Antibody mutations against a Dabb family protein, one candidate at a time

The target is a Dabb family protein from Actinomycetes, and the binder is an antibody Fv with a heavy chain (HC) and a light chain (LC), each numbered sequentially from its first residue.

Target sequence: MSIRHIVLFKFRSGVTWADPRVAEAARMSKSHGQHIDEIQEWWAGPDVYRRDNSYDFAVMGLFADHDALSRYQAHPHHQKGTVLWRELATWIVLDLDEERARQETS

Starting binder: VH: QVQLVQSGSELKKPGASVKVSCKASEYIFKDAIMNWVKQAPGQGFEWMGWILTFSGRPTYAQGFTGRFVFSLDTSVSTAYLQISSLKAEDTATYYCANFSTSKKTYWGQGTTVTVSS VL: DVVMTQTPPSLPVNPGEPASISCRSSQSFGNPYAGLYLHWYLQKPGQSPQLLIYKVSNRASGVPDRFSGSGSGTDFTLKISWVEAEDVGVYFCSQEHGTSTTFGGGTKLEIK

This is the structural model for those sequences.
Amino acid sequence: MSIRHIVLFKFRSGVTWADPRVAEAARMSKSHGQHIDEIQEWWAGPDVYRRDNSYDFAVMGLFADHDALSRYQAHPHHQKGTVLWRELATWIVLDLDEERARQETS
Amino acid sequence: QVQLVQSGSELKKPGASVKVSCKASEYIFKDAIMNWVKQAPGQGFEWMGWILTFSGRPTYAQGFTGRFVFSLDTSVSTAYLQISSLKAEDTATYYCANFSTSKKTYWGQGTTVTVSS
Amino acid sequence: DVVMTQTPPSLPVNPGEPASISCRSSQSFGNPYAGLYLHWYLQKPGQSPQLLIYKVSNRASGVPDRFSGSGSGTDFTLKISWVEAEDVGVYFCSQEHGTSTTFGGGTKLEIK
């Protein structure tokens, strides 16, 4: 069962894109796709629509199964990214069954 | 083909400073985590910490938070290790290393710093 | 703090004999996959380290198939199914954990 991994980041009070630590953390997160073999697809970027209930940054990944996602979570490159974000943001996670979530169109 | 090229070995007196360089190709240097590793004569390796090449933010291992400074010159894809107030116990070979993929690691050839009265 | 205990510290072997080197981590890290980032290096005399085995059991490019790695949890083993003269040097394990890296103390492999 392939897993679509989705993470939404919300900046802590007083933290903005003007903070150089935010750009650093975002760039580290984006680079996970080049350093972590378990990642099959990788997307990372800021919210551009800016609704009142918008989050600030997101990552999305595709993993072959639960074990691959668990290896990703333990990966040293990912853990370094987590350390950079811990003081800057909170985040929420959603992990979907990729095959069951997909809607075919005709 | 050498991927990380370090500066030459140095003989120093106690209290002096040394700056070791580690030049990488642009490809290896881009978005990298550059590690520094100490090997005292006849000893194993001690991990000293790393520096993020895209921000210049260093992280130092315990025991390397004082006299040791990591830095970069991104215009020439080069990382630096500076050791101040040299002591006899700093006598070692120092390596830069890039662990950016688990399949392939890059190690410099090493720079031996000898601290002798 | 994580300590990697590597045994034996010295390993004299006749050419053609097998060899085995052990590394033990002082901590399991709570995640069953945290131990995966264990690697083996060979430092030949006068050289920088070269990667032999990455992620416990994967042979690095150009490494002969007489080298193999195994292990799980906190216990890891490097095996050489037969030793050749070119294998002389110091073997090290390393483990990446969290934001840190820890090295084993090394094993000096010598030909008798």
């Amino acid at each position: 069962m392939s897993i679509r991994h989705i993470v939404l980041f919300k900046f802590r009070s007083g933290v903005t894109w003007a903070d150089p630590r935010v750009a650093e953390a975002a760039r580290m997160s984006k680079s996970h796709g080049q350093h972590i073999d378990e990642i099959q697809e990788w997307w990372a970027g800021p919210d551009v629509y800016r609704r009142d209930n918008s989050y600030d940054f997101a990552v999305m990944g595709l993993f072959a199964d639960h074990d691959a996602l668990s290896r990703y979570q333990a990966h040293p490159h990912h853990q370094k990214g987590t350390v950079l974000w811990r003081e800057l943001a909170t985040w929420i996670v959603l992990d979907l069954d990729e095959e069951r979530a997909r809607q075919e169109t005709s | 083909q050498v991927q990380l090229v370090q500066s030459g070995s140095e003989l120093k007196k106690p209290g002096a400073s040394v700056k070791v360089s580690c030049k990488a190709s642009e490809y290896i240097f881009k978005d990298a985590i550059m590690n520094w590793v100490k090997q005292a004569p006849g000893q194993g390796f001690e991990w000293m910490g790393w520096i993020l090449t895209f921000s210049g933010r260093p992280t130092y291992a315990q025991g390397f938070t004082g006299r040791f400074v990591f830095s970069l010159d991104t215009s020439v894809s080069t990382a630096y290790l500076q050791i101040s107030s040299l002591k006899a116990e700093d006598t070692a070979t120092y390596y830069c290393a890039n662990f950016s993929t688990s399949k392939k690691t890059y190690w410099g050839q090493g720079t031996t710093v000898t601290v002798s009265s | 703090d994580v300590v990697m205990t590597q045994t034996p510290p010295s390993l004299p072997v006749n050419p053609g004999e097998p060899a085995s080197i052990s590394c033990r981590s002082s901590q399991s890290f709570g995640n069953p996959y945290a131990g995966l980032y264990l690697h083996w290096y060979l430092q030949k005399p006068g050289q920088s380290p070269q990667l032999l085995i990455y992620k416990v059991s994967n042979r690095a490019s150009g490494v002969p198939d007489r080298f193999s790695g195994s292990g799980s949890g906190t216990d890891f083993t490097l095996k050489i199914s037969w030793v050749e003269a070119e294998d002389v040097g110091v073997y090290f394990c390393s483990q990446e954990h969290g934001t840190s890296t820890t090295f084993g103390g090394g094993t000096k492999l010598e030909i008798k």

The structures and the effects on binding described here are all computed, not measured: each verdict rests on how a structure prediction model judged the interface.

1. The first candidate carries HC Ser100Pro, HC Thr105Arg and LC Thr99Val. In silico, the triple variant's affinity improves over that of the starting binder, so it becomes the running best. In the heavy chain's third loop, CDR-H3, Ser100 packs against the target's His35, whereas Pro100 reaches the same histidine through a backbone hydrogen bond. HC residue 105 has no steady target contact before or after. In CDR-L3, LC Val99 rests on the target's Lys80 and Val83, just as Thr99 did. LC Asn31, itself unchanged, now packs on the target's Ala74. These shifts are small, and the three mutations cannot be ranked against one another.

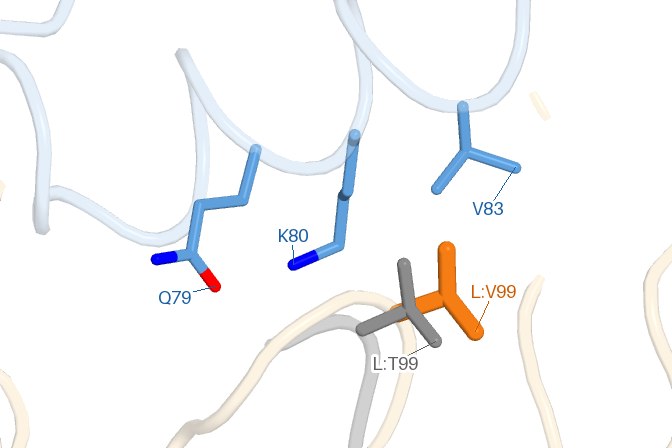
LC Thr99Val beside the target's Gln79, Lys80 and Val83, with the old side chain in gray, the new one in orange and the target's residues in blue. Dashes in these pictures mark polar contacts in a single prediction; the description keeps to bonds found in a majority of the models.

2. The next candidate combines HC Asp31Ser with LC Tyr37Lys. The double variant looks, by prediction, like a much worse binder than the running best, which stays as it was. In CDR-H1, HC Asp31 forms a salt bridge with the target's Arg27, and its backbone hydrogen-bonds to His35. In CDR-L1, LC Tyr37 hydrogen-bonds to the backbone of the target's Arg71 and packs on Ala74, His75 and Pro76. The model cannot place the variant with confidence, so its new contacts cannot be read. One plausible factor is that serine has no charge to offer Arg27, but the mutations were made together and either could be responsible.

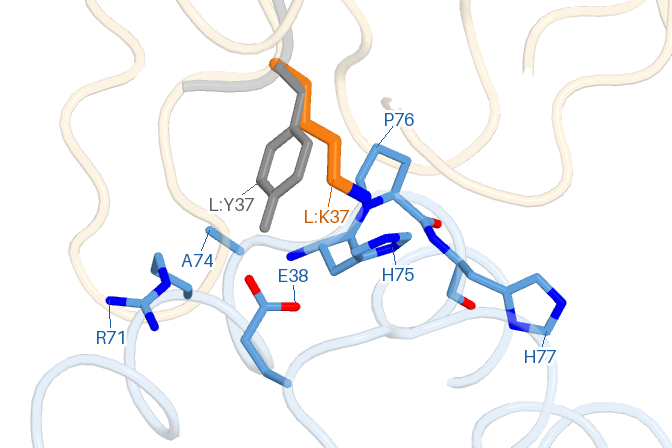
LC Tyr37Lys, laid onto the earlier design's pose, near the target's Arg71, Ala74, His75 and Pro76.

3. Here the mutations are HC Leu52Ile, LC Leu36Gln and LC Tyr37Gln. Once they are made, the interaction with the target is predicted to be severely undermined, and the running best is kept. HC Leu52, in CDR-H2, packs on the target's Glu24 and Met28. LC Leu36 packs on Arg71, next to the Tyr37 contacts described above. Again the variant has no reliable predicted placement. Glutamine is polar and lacks tyrosine's aromatic ring, which may suit the Ala74 to Pro76 surface poorly; the separate share of each mutation remains unknown.

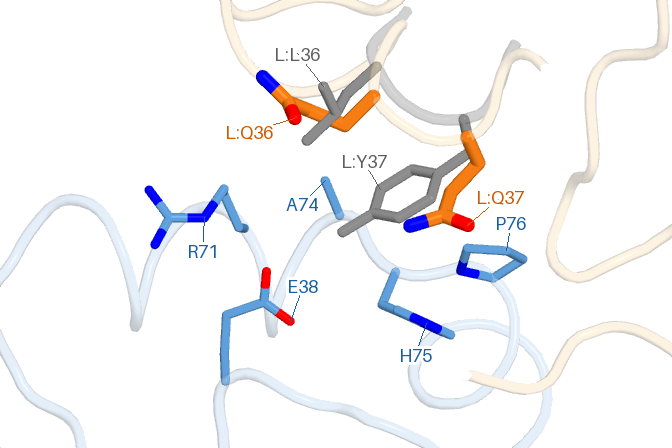
LC Tyr37Gln and LC Leu36Gln near the target's Arg71, Ala74, His75 and Pro76.

4. HC Ile28Thr, HC Arg57Leu and LC Val99Thr in the binder: likely a far poorer binder than the running best, which is retained. HC Arg57, in CDR-H2, packs on the target's Glu24 and forms a salt bridge with it. Leu57 still packs there but, being uncharged, cannot keep the salt bridge, a likely contributor to the decline. HC residue 28 has no steady target contact in either version, and LC Thr99 keeps the packing on Lys80 and Val83. The contacts therefore draw attention to position 57, without proving that it acts alone.

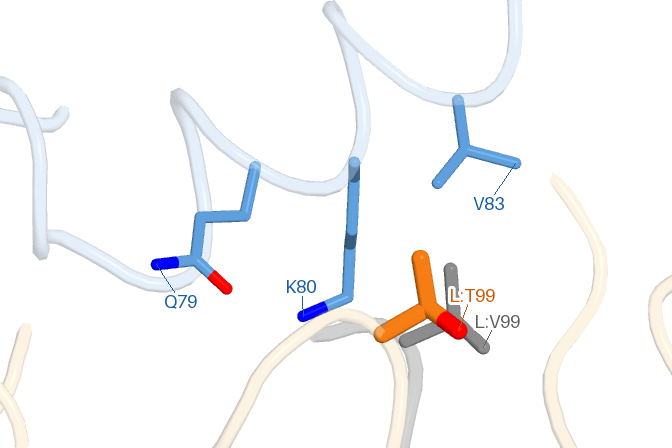
LC Val99Thr beside the target's Gln79, Lys80 and Val83.

5. This candidate pairs HC Ile33Leu with LC Gly98Glu. For the binder in complex with the target, the double variant is predicted to be an affinity-reducing change, so the running best stands. In CDR-H1, HC Leu33 packs on the target's Met28 and Lys80, as Ile33 did. In CDR-L3, the backbone of LC residue 98 keeps its hydrogen bond to Gln79. The one listed loss is the packing of LC Asn31 on Ala74. The contacts offer no clear explanation for the result.

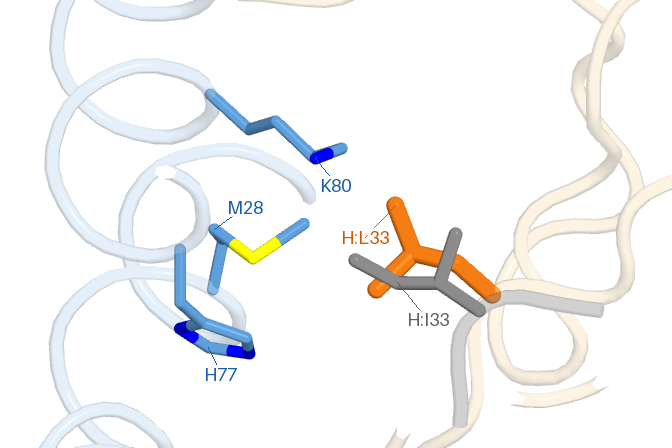
HC Ile33Leu near the target's Met28, His77 and Lys80.

6. HC Leu52Arg and LC Tyr37Gln come next. In silico, the double variant's affinity declines sharply relative to the running best, which is unchanged. HC Leu52 normally packs on the target's Glu24 and Met28, and LC Tyr37 holds its place around Arg71 and Ala74 to Pro76. With both replaced, the model finds no trustworthy placement. A large, charged arginine may be a poor substitute for leucine beside the greasy Met28, even with acidic Glu24 close by. Since Tyr37 changes too, the effect of Arg52 is not isolated.

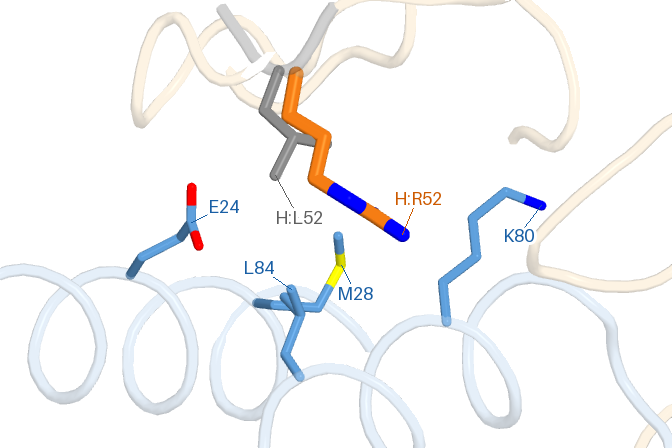
HC Leu52Arg, laid onto the earlier design's pose, near the target's Glu24, Met28, Lys80 and Leu84.

7. The mutations are HC Asp31Glu, HC Phe54Val and LC Ala34Arg. The triple variant looks, by prediction, like a much worse binder than the running best, and is not carried forward. HC Glu31 keeps the negative charge but loses both the salt bridge with the target's Arg27 and the backbone bond to His35, making only slight contact with Ser31, Gln34 and His35. In CDR-H2, HC Phe54 packs on Glu24, Arg27 and Met28, while Val54 reaches only Arg27, probably because it is smaller. LC Arg34 gains a hydrogen bond to Gln79, which evidently does not make up for the combined losses.

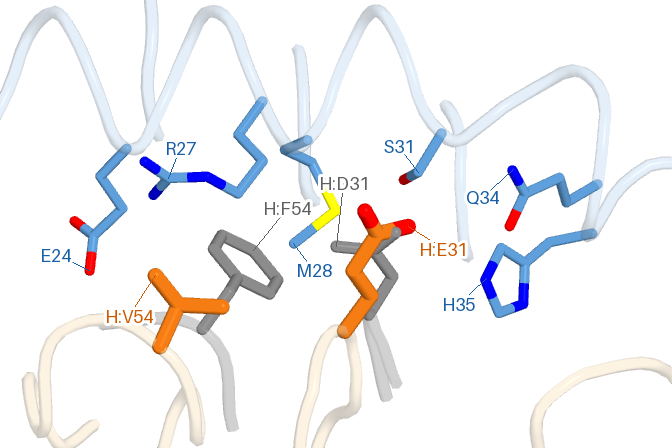
HC Asp31Glu and HC Phe54Val near the target's Glu24, Arg27, Met28, Ser31, Gln34 and His35.

8. Two CDR-H2 mutations are tried together, HC Leu52Val and HC Ser55Gly. Once they are made, the interaction with the target is predicted to be undermined, and the running best remains. HC Val52 still packs on the target's Glu24 but no longer on Met28. HC Ser55 both packs on Glu24 and hydrogen-bonds to it; Gly55 only grazes it. The backbone of HC Arg57 gains a hydrogen bond to Glu24. A likely reason for the decline is that both new side chains are smaller and leave less to hold the target.

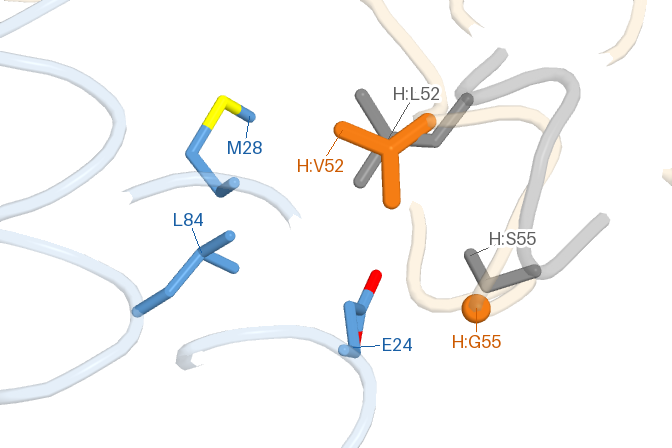
HC Leu52Val and HC Ser55Gly near the target's Glu24, Met28 and Leu84.

9. HC Asp31Leu and LC Leu36Asp in the binder: likely a far poorer binder than the running best, which is kept. HC Asp31 supplies the salt bridge to the target's Arg27, and LC Leu36 packs on Arg71. The variant cannot be positioned confidently, so any replacement contacts are unknown. Leucine carries no charge to pair with Arg27, which may contribute, though the change at LC position 36 could matter as much.

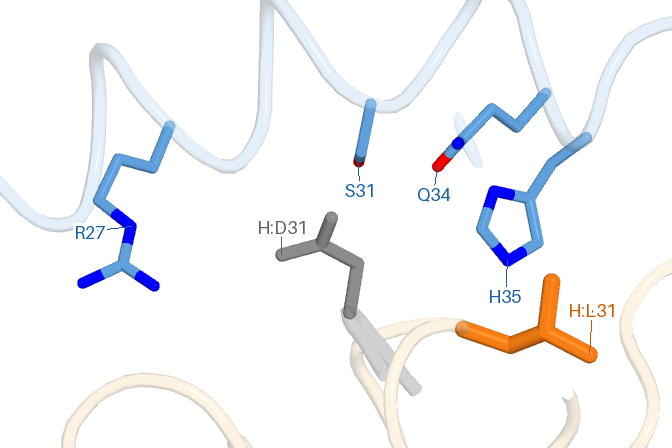
HC Asp31Leu near the target's Arg27, Ser31, Gln34 and His35.

10. This candidate carries HC Ser102Asp and LC Ser100Thr. For the binder in complex with the target, the double variant is predicted to be an affinity-enhancing change, and it becomes the running best. In CDR-H3, HC Ser102 touches the target's His75 only lightly, whereas Asp102 forms a hydrogen bond with it. That new bond may help, although Asp102 also sits near the like-charged Asp37 and Glu38. LC residue 100 has no steady target contact either way, and LC Asn31 loses its packing on Ala74. The gain belongs to the pair, not demonstrably to Asp102 alone.

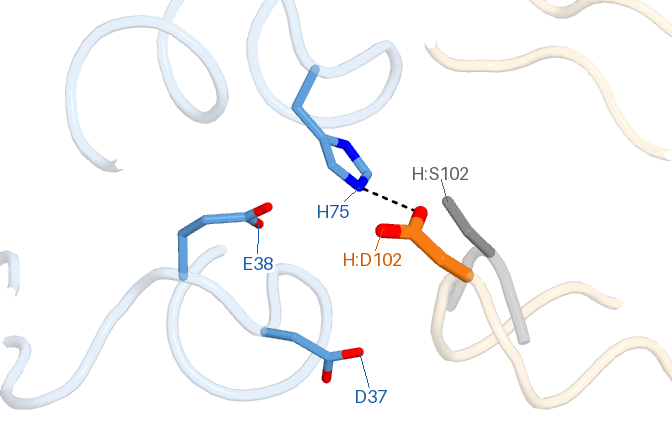
HC Ser102Asp near the target's Asp37, Glu38 and His75.

11. Two neighbors in CDR-L3 change, LC Gly98Val and LC Val99Asn. In silico, the double variant's affinity declines relative to the running best, which stays in place. LC Val98 packs on the target's Gln79 and Lys80, where Gly98 made only light contact. LC Asn99, however, loses Val99's packing on Lys80 and Val83, perhaps because its polar side chain suits Val83 less well. Elsewhere, HC Leu52 gains packing on Met28, while HC Ile33 loses it there and LC Tyr37 loses it on Ala74.

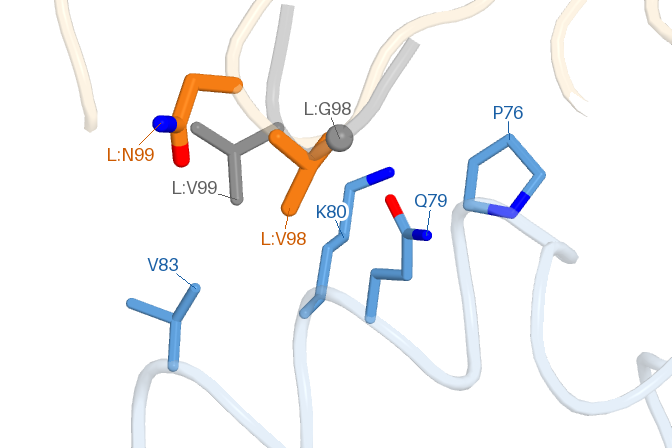
LC Gly98Val and LC Val99Asn near the target's Pro76, Gln79, Lys80 and Val83.

12. The mutations are HC Ile33Phe, LC Tyr33Phe and LC Leu36Val. The triple variant looks, by prediction, like a much worse binder than the running best, which is retained. HC Phe33 preserves the packing on the target's Met28 and Lys80. LC Tyr33 hydrogen-bonds to Asp67 and packs on Ser70 and Arg71; Phe33 lacks the hydroxyl and loses the Asp67 bond, a probable weakness, though a backbone-to-backbone bond with Arg71 appears. LC Val36 loses Leu36's packing on Arg71, and LC Tyr37 no longer packs on Ala74. The blame cannot be divided.

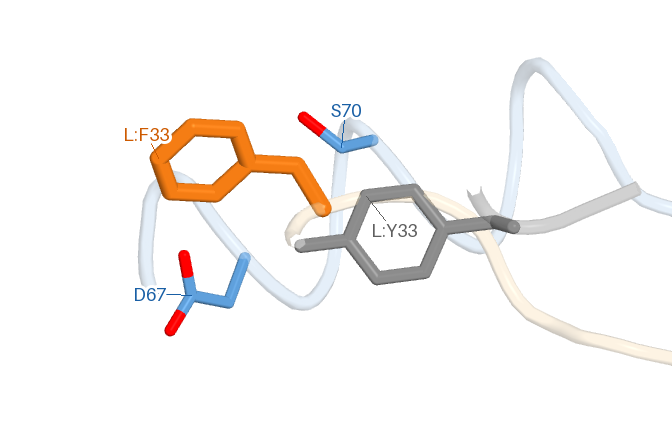
LC Tyr33Phe near the target's Asp67 and Ser70, with the old binder laid onto the new pose.

13. LC Tyr37Leu is combined with LC Glu96Gly. Once they are made, the interaction with the target is predicted to be severely undermined, so the running best is unchanged. LC Tyr37 serves Arg71, Ala74, His75 and Pro76 of the target, and LC Glu96, in CDR-L3, also packs on Pro76. No dependable placement emerges for the variant. Leucine is greasy but not aromatic, so the missing ring may be costly; losing the Glu96 side chain may matter too.

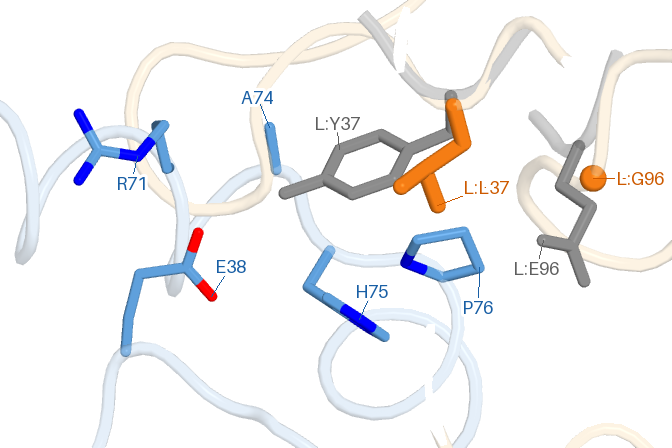
LC Tyr37Leu and LC Glu96Gly, laid onto the earlier design's pose, near the target's Arg71, Ala74, His75 and Pro76.

14. LC Tyr37Phe and LC Val99Ile in the binder: likely on par with the running best, which is kept. LC Phe37 gives up the hydrogen bond to the backbone of the target's Arg71 but keeps the packing on Ala74, His75 and Pro76. LC Ile99 packs on Lys80 and Val83 just as Val99 does. The retained aromatic ring may explain why this change at position 37 is tolerated, although a small loss there could be hidden by a small gain at position 99.

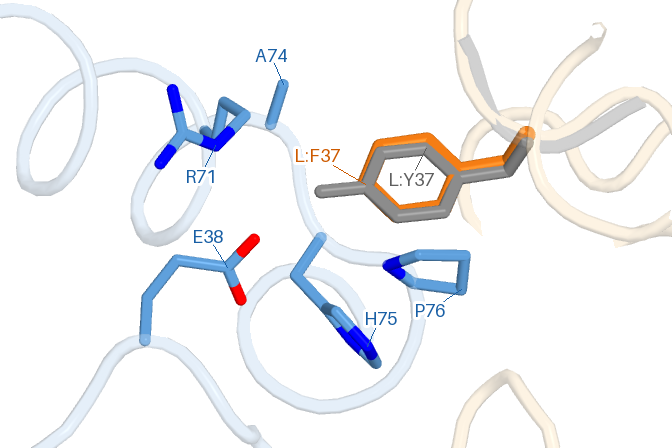
LC Tyr37Phe near the target's Arg71, Ala74, His75 and Pro76.

15. This candidate has HC Pro58Thr and LC Gly30Pro. For the binder in complex with the target, the double variant is predicted to be an affinity-enhancing change, and it becomes the running best. Neither HC residue 58, in CDR-H2, nor LC residue 30, in CDR-L1, has a steady target contact before or after. Elsewhere, the backbone of HC Lys30 gains a hydrogen bond to the target's Arg27, and HC Arg57 adds packing on Leu84. Those gains fit the improvement, but the contacts do not show how the mutations bring them about.

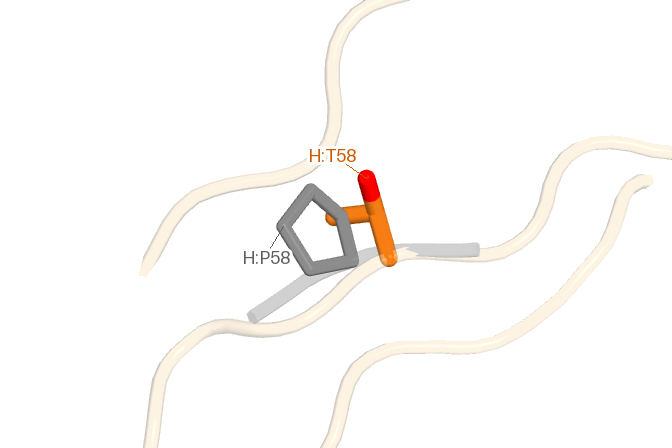
HC Pro58Thr, with no target residue close enough to be drawn.

The overall best is the candidate with HC Pro58Thr and LC Gly30Pro added to the mutations carried forward earlier. It is predicted to bind far better than the starting binder, with a confidently modelled interface.

Overall best binder: VH: QVQLVQSGSELKKPGASVKVSCKASEYIFKDAIMNWVKQAPGQGFEWMGWILTFSGRTTYAQGFTGRFVFSLDTSVSTAYLQISSLKAEDTATYYCANFPTDKKRYWGQGTTVTVSS VL: DVVMTQTPPSLPVNPGEPASISCRSSQSFPNPYAGLYLHWYLQKPGQSPQLLIYKVSNRASGVPDRFSGSGSGTDFTLKISWVEAEDVGVYFCSQEHGVTTTFGGGTKLEIK

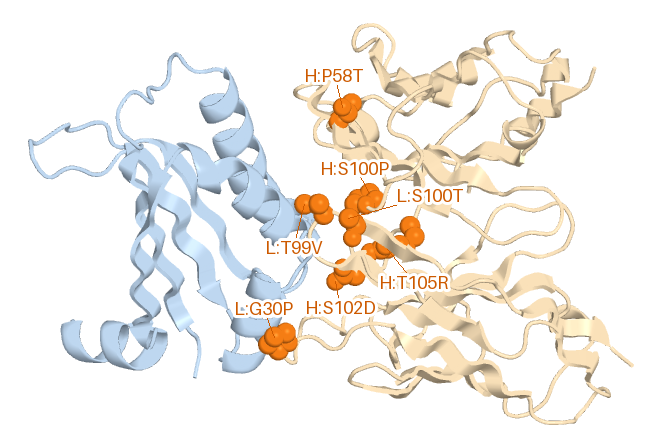
The whole final complex, with the target in pale blue, the binder in pale orange and the side chains that differ from the start as orange spheres.

What this target wants from a binder

The predictions favor a heavy chain that matches the target's charges. Keep Asp at HC 31 for Arg27: Ser, Leu and even Glu all appear in much poorer candidates, though never alone. Keep Arg at HC 57 for Glu24, supported by Ser at HC 55. Between them, favor Leu at HC 52 and the broad aromatic Phe at HC 54; the smaller or charged replacements tried there all accompany declines. At HC 33, Ile is the safer choice, although the contacts do not explain why. Pro at HC 100 and Asp at HC 102 belong to improved candidates, but their individual value is unproven.

On the light chain, an aromatic residue at position 37 seems most important: Phe is tolerated, while Lys, Gln and Leu accompany large losses. Tyr at LC 33 offers a hydrogen bond to Asp67, and Leu at LC 36 packs on Arg71; replacements at both appear only in much poorer candidates. At LC 99, compact Val or Ile looks suitable, Thr keeps the same contacts, and Asn loses them. Gly at LC 98 is best left alone, since both replacements tried accompany declines. Above all, avoid stripping charge from the Arg27 and Glu24 contacts or the ring from LC 37, and treat each lesson as provisional, because every candidate changed more than one residue.